# Fitting an antibody to a phage head completion protein

A methionine on a beta strand, with charged side chains nearby, gives this site its character. The target is a phage head completion protein from Eubacteriales, possibly just one domain of it, and the binder is an antibody Fv.

Target sequence: MYIINPGEFKHRFELQELKIGIDVDNIPTKQLTTILMAKCRVRNNVASNKELDNGERTAITKIITARYPKHLVDFDVEDANRYKVLYNNKTYEVISMSNIREENKYLQINIGVTE

Starting antibody: VH: EVQLVESGGGLIQPGGSLRLSCVVSGFTISNYFMSWIRQAPGKGLEWVSVINTLGNAFYADSVKGRFTISRDSSQNTLYLQMNSLRAEDTAVYYCARLRFYFDAWGQGTLVTVSS VL: DIQMTQSPSPLSASVGDRVTITCQASQDIGDDLNWYQQKPGKAPKLLIHDATTLQAGVPSRFSGSGSGTDFTFTISSLQPEDIATYYCQQWDEEKTTFGGGTKVEIK

Every structure here is a prediction, and every binding outcome is inferred from those models without measurement. Numbering runs sequentially along each chain, not by an antibody convention.

At the start, the target's Met37 lies against heavy-chain Phe33, Arg99 and Phe100 and light-chain Trp91, while light-chain aspartates pair with the target's Arg12 and Lys39. Each mutant is compared with its parent, the best design up to that point.

1. Changing heavy-chain Leu98 to Asn and Phe100 to Tyr gives a mutant predicted to bind worse. In the parent's CDR-H3, Leu98 only grazes the target's Met37, while Phe100 rests against Arg12, Glu14, Met37 and Ala38. The mutant has no reliable pose. Both changes add polarity near a greasy side chain, but their effects cannot be separated.

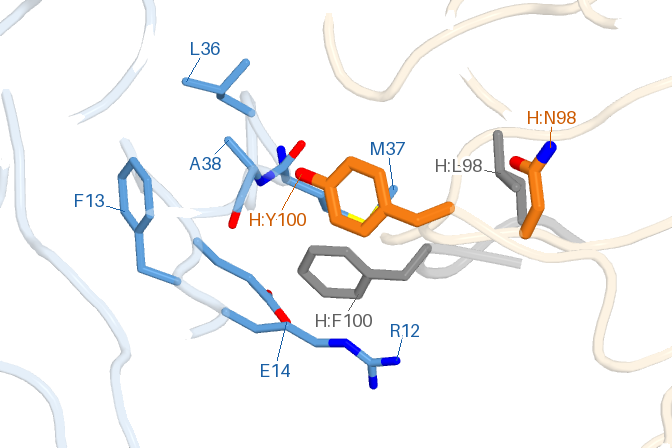
Heavy-chain Leu98 to Asn and Phe100 to Tyr, overlaid on the parent's pose near Arg12, Glu14 and Met37, with old side chains gray, new ones orange and target residues blue. The close-ups each come from a single predicted structure, whose polar contacts are dashed; the text goes by what most predictions agree on, which may be fewer bonds.

2. Light-chain Glu93 to Tyr, in CDR-L3, is predicted to bind worse. The glutamate lies against the target's Ala38 and hydrogen-bonds through its backbone to His71. Tyrosine has the same backbone, so the ring's bulk or the missing charge may be responsible, though the mutant's pose is too uncertain to tell.

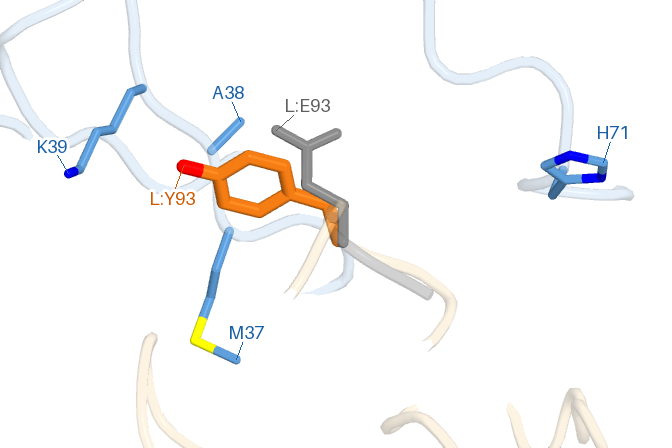
Light-chain Glu93 to Tyr, with the target's Ala38 and His71.

3. With heavy-chain Thr53 changed to Lys, predicted binding is worse. This CDR-H2 threonine nestles against the target's Thr33 and Thr34 and hydrogen-bonds to the Thr34 backbone. A long, charged lysine probably suits such close quarters poorly, and the model finds no dependable placement for the antibody.

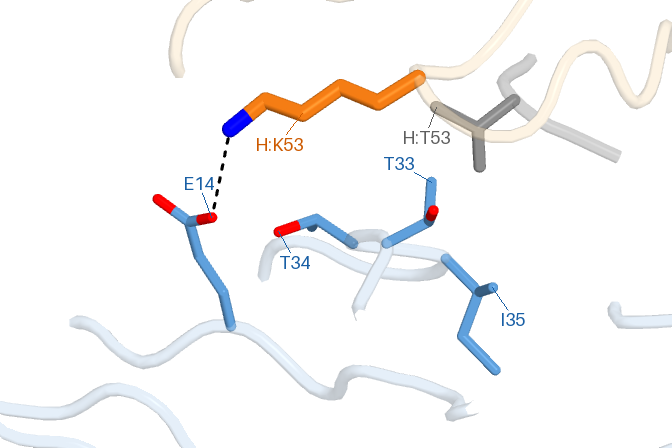
Heavy-chain Thr53 to Lys, beside the target's Thr33, Thr34 and Ile35.

4. Heavy-chain Arg99 to Asp is predicted to bind worse. From CDR-H3, the arginine forms a salt bridge with the target's Glu14 and leans on Met37. The mutant does not dock convincingly, plausibly because aspartate is shorter and brings negative charge toward a glutamate.

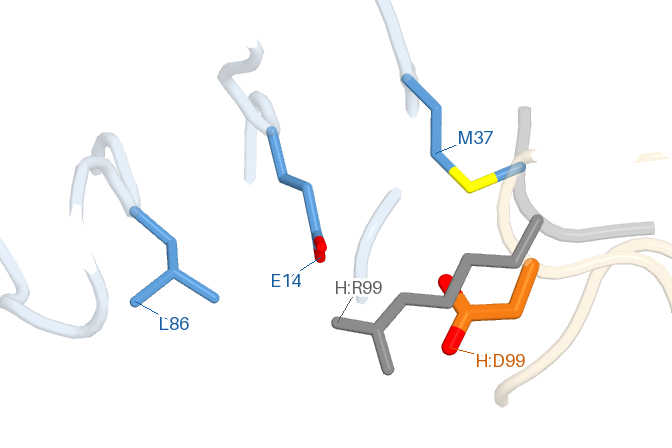
Heavy-chain Arg99 to Asp, with the target's Glu14 and Met37.

5. Heavy-chain Tyr101 to Glu is predicted to bind far better. Where the CDR-H3 tyrosine simply lay against the target's Arg12, glutamate forms a salt bridge, the likely source of the gain. Heavy-chain Leu98 also settles onto Met37, while some packing on Ile35, Ala38 and His71 is lost. This mutant becomes the parent.

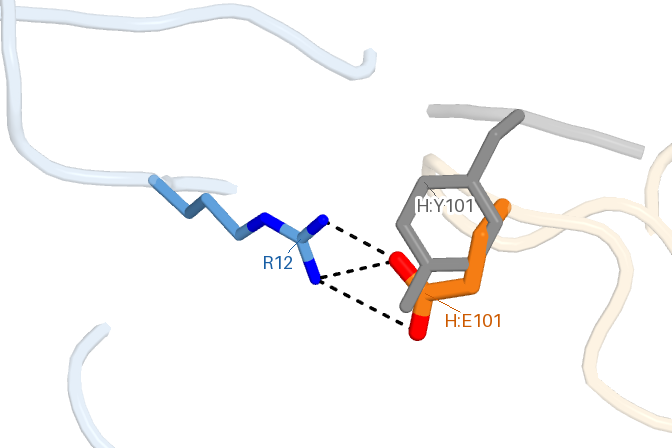
Heavy-chain Tyr101 to Glu, next to the target's Arg12.

6. Changing light-chain Asp50 to Asn worsens predicted binding. The CDR-L2 aspartate makes salt bridges with the target's Arg12 and Lys39, whereas asparagine only brushes Arg12. Light-chain Asp32 and Asn34 take up bonds to Arg12, apparently without making up the loss. Since the side chains are similar in size, charge seems to be what matters.

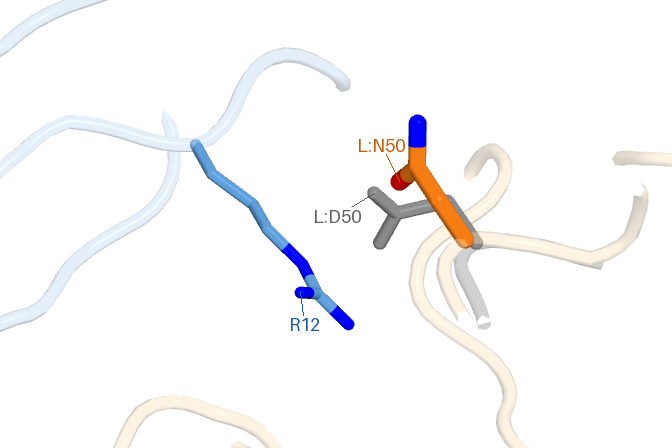
Light-chain Asp50 to Asn near the target's Arg12, with the parent overlaid on the mutant's pose.

7. Heavy-chain Phe100 to Gln is predicted to bind far worse. The ring spans the target's Arg12, Glu14, Met37 and Ala38, and without it no trustworthy pose emerges. A flexible, polar glutamine presumably cannot replace that broad hydrophobic face.

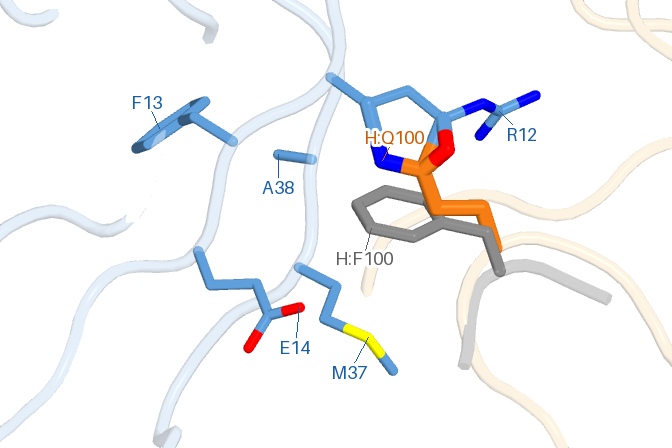
Heavy-chain Phe100 to Gln, among the target's Arg12, Glu14, Met37 and Ala38.

8. For heavy-chain Asn56 to Gln, the prediction is better binding. The CDR-H2 asparagine has no lasting contact with the target. Glutamine, one carbon longer, hydrogen-bonds to the backbone of the target's His71 and rests on Val73, so extra reach is the likely advantage. Heavy-chain Leu54 also regains Ile35, and light-chain Glu94 regains His71. The change is carried forward.

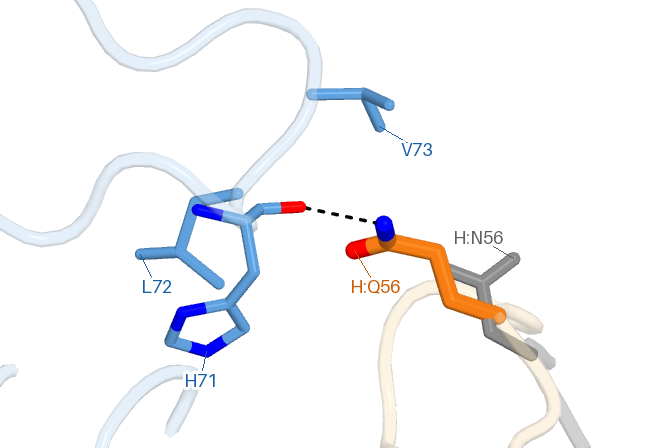
Heavy-chain Asn56 to Gln, beside the target's His71, Leu72 and Val73.

9. Heavy-chain Gln56 to Tyr is predicted to bind worse. Tyrosine keeps the contact with the target's Val73 but loses the hydrogen bond to the His71 backbone. Length alone seems insufficient, and a well-placed amide appears to help.

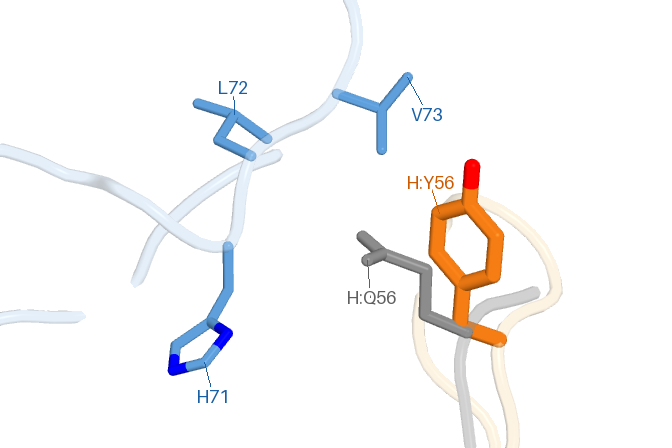
Heavy-chain Gln56 to Tyr, with the target's His71 and Val73.

10. Together, heavy-chain Ser30 to His and Phe100 to Asp make predicted binding far worse. Ser30, in CDR-H1, hardly reaches the target's Thr33, while aspartate at 100 swaps a well-packed ring for a negative charge near Glu14. The pose becomes unreliable. Mutant 7 makes the lost ring the main suspect, though the histidine may contribute.

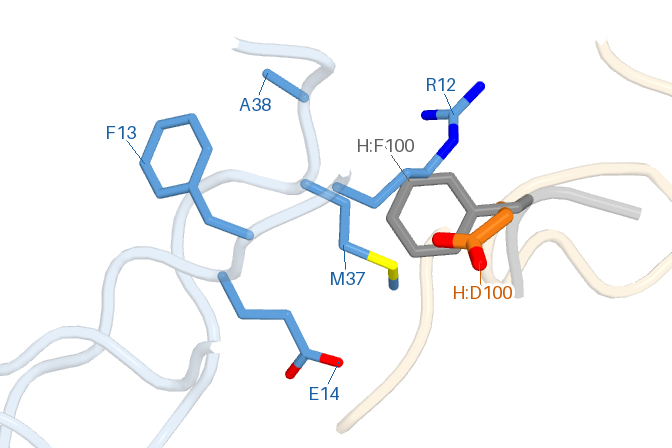
Heavy-chain Phe100 to Asp, with the target's Arg12, Glu14 and Met37.

11. Heavy-chain Phe33 to Leu is predicted to bind far worse. In this parent, the CDR-H1 ring covers the target's Ile35 and Met37, while leucine reaches only Met37. Heavy-chain Thr53, Gln56 and Leu98 also lose their packing on Thr33, Val73 and Met37, respectively. The ring's shape may help seat the neighbouring loops.

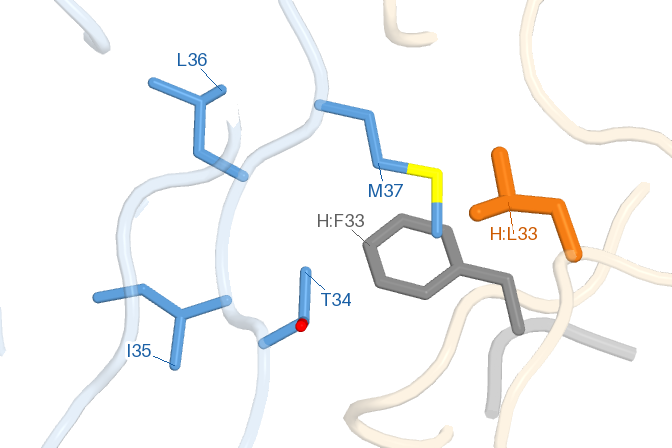
Heavy-chain Phe33 to Leu, facing the target's Ile35 and Met37.

12. Light-chain Trp91 to Phe leaves predicted binding about the same. Either ring sits against the target's Met37 from CDR-L3, suggesting that the smaller one suffices. Heavy-chain Leu54 picks up Val73, and light-chain Asp31 loses a backbone hydrogen bond to Lys39. The parent stays.

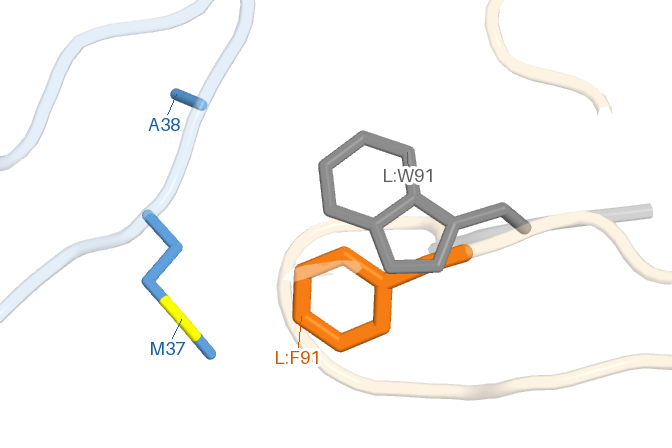
Light-chain Trp91 to Phe, beside the target's Met37 and Ala38.

13. Heavy-chain Phe33 to Tyr is predicted to bind far worse. Like leucine, tyrosine holds the target's Met37 but lets go of Ile35, and the same neighbouring contacts disappear. With both a smaller side chain and an added hydroxyl faring badly, this spot seems to need phenylalanine's particular nonpolar fit.

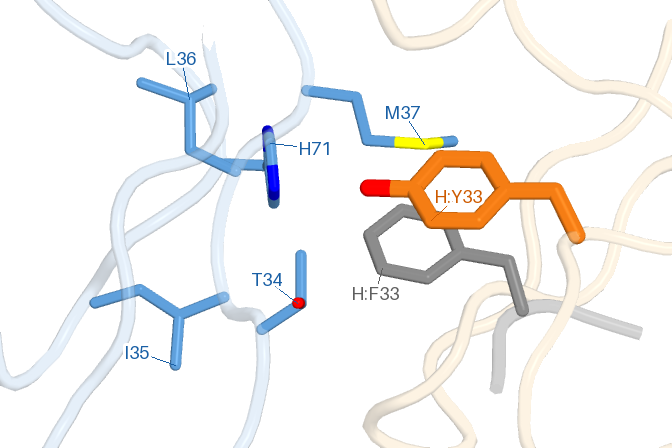
Heavy-chain Phe33 to Tyr, with the target's Ile35 and Met37.

14. Heavy-chain Asn31 to Ser makes little difference to predicted binding. This CDR-H1 asparagine only skims the target's Thr33, and serine skims Gln31 and Thr33, as expected at an interface's rim. Heavy-chain Leu54 and Phe58 gain contacts with Val73 and His71 to no clear benefit, and the change is dropped.

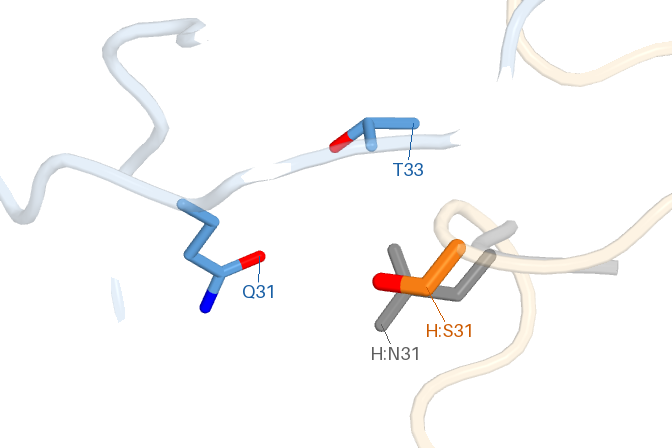
Heavy-chain Asn31 to Ser, near the target's Gln31 and Thr33.

15. Combining heavy-chain Leu54 to Arg with light-chain Trp91 to Phe gives a mutant predicted to bind better. In CDR-H2, arginine keeps leucine's packing on the target's Ile35 and adds a salt bridge to Glu17 and a hydrogen bond to the Val73 backbone, despite the like charge of Arg82 nearby. Phe91 stays on Met37, and light-chain Asp92 gains a salt bridge to Lys70. Phe91 alone was neutral in mutant 12, so the arginine probably drives the gain. Both changes enter the parent.

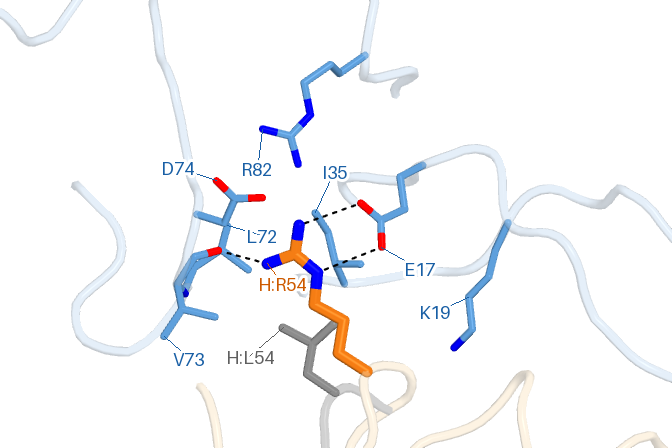
Heavy-chain Leu54 to Arg, among the target's Glu17, Ile35, Val73 and Arg82.

16. Light-chain Asp31 to Glu is predicted to bind about as well as the parent. The longer CDR-L1 side chain trades a salt bridge with the target's Lys39 for a salt bridge and packing with Lys10. The exchange looks even, and Asp31 remains.

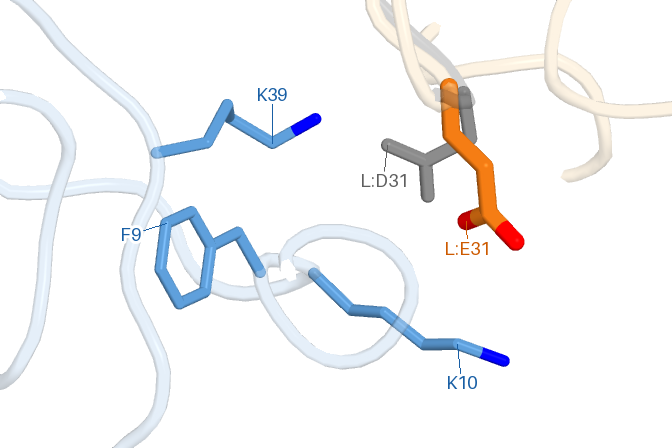
Light-chain Asp31 to Glu, with the target's Lys10 and Lys39.

17. On the current parent, heavy-chain Asn31 to Ser leaves predicted binding essentially unchanged. Asn31 now hydrogen-bonds to the target's Gln31, which serine only grazes, so that bond seems dispensable. Heavy-chain Phe33 also slips off Ile35, suggesting that this contact alone does not explain mutants 11 and 13. The parent is retained.

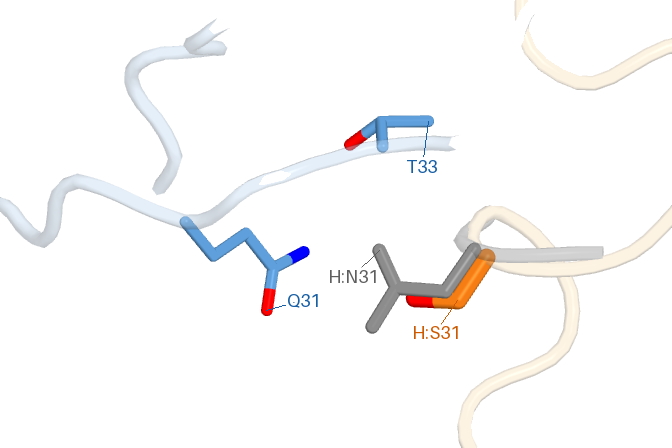
Heavy-chain Asn31 to Ser, beside the target's Gln31 and Thr33.

18. Heavy-chain Asn31 to Val with light-chain Asp50 to Ala is predicted to bind worse. Valine exchanges the hydrogen bond to the target's Gln31 for packing on Thr33. Alanine gives up the salt bridges to Arg12 and Lys39, and light-chain Asp92 loses Lys70. Light-chain Asp32 and Asn34 turn to Arg12 as in mutant 6, which points toward the missing charge without clearing the valine.

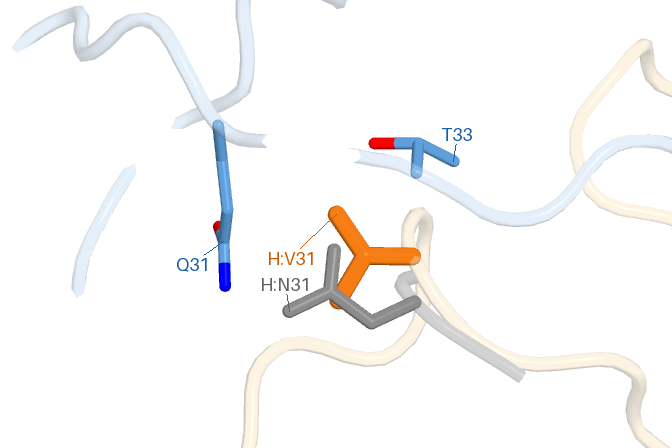
Heavy-chain Asn31 to Val, with the target's Gln31 and Thr33.

The best design overall is mutant 15, carrying heavy-chain Leu54 to Arg, Asn56 to Gln and Tyr101 to Glu, plus light-chain Trp91 to Phe. Its interface is modelled with confidence, and it is predicted to bind far better than the starting antibody.

Final antibody: VH: EVQLVESGGGLIQPGGSLRLSCVVSGFTISNYFMSWIRQAPGKGLEWVSVINTRGQAFYADSVKGRFTISRDSSQNTLYLQMNSLRAEDTAVYYCARLRFEFDAWGQGTLVTVSS VL: DIQMTQSPSPLSASVGDRVTITCQASQDIGDDLNWYQQKPGKAPKLLIHDATTLQAGVPSRFSGSGSGTDFTFTISSLQPEDIATYYCQQFDEEKTTFGGGTKVEIK

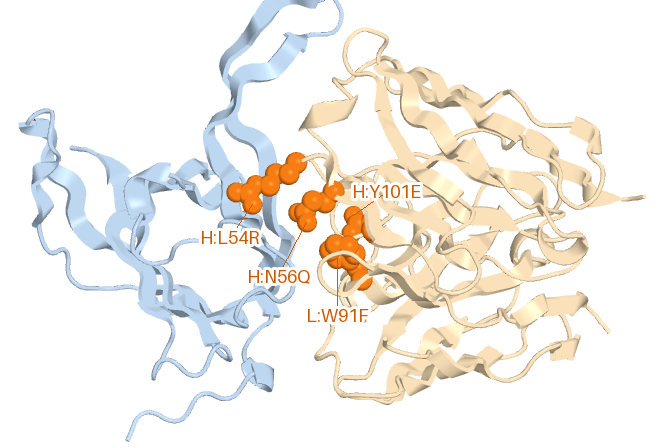
The final complex, with the target pale blue, the antibody pale orange and the changed side chains as orange spheres.

The predictions favor a hydrophobic core around the target's Met37, built from phenylalanines at heavy-chain 33 and 100 and either Trp or Phe at light-chain 91. Around it they favor matched charges: heavy-chain Glu101 and light-chain Asp50 for the target's Arg12, light-chain Asp50 also for Lys39, heavy-chain Arg99 for Glu14, and heavy-chain Arg54 for Glu17.

Further out, the models prefer the compact heavy-chain Thr53 against the target's Thr34, light-chain Glu93 by His71, and heavy-chain Gln56 reaching Val73, although its bond to His71 is absent from the final model. Position 31 tolerates Ser in the heavy chain and Glu in the light chain.

What the predictions discourage is a polar replacement for heavy-chain Phe100, even a close substitute for heavy-chain Phe33, the loss of charge at light-chain 50, or its reversal at heavy-chain 99. They also disfavor lysine at heavy-chain 53 and tyrosine at heavy-chain 56 or light-chain 93.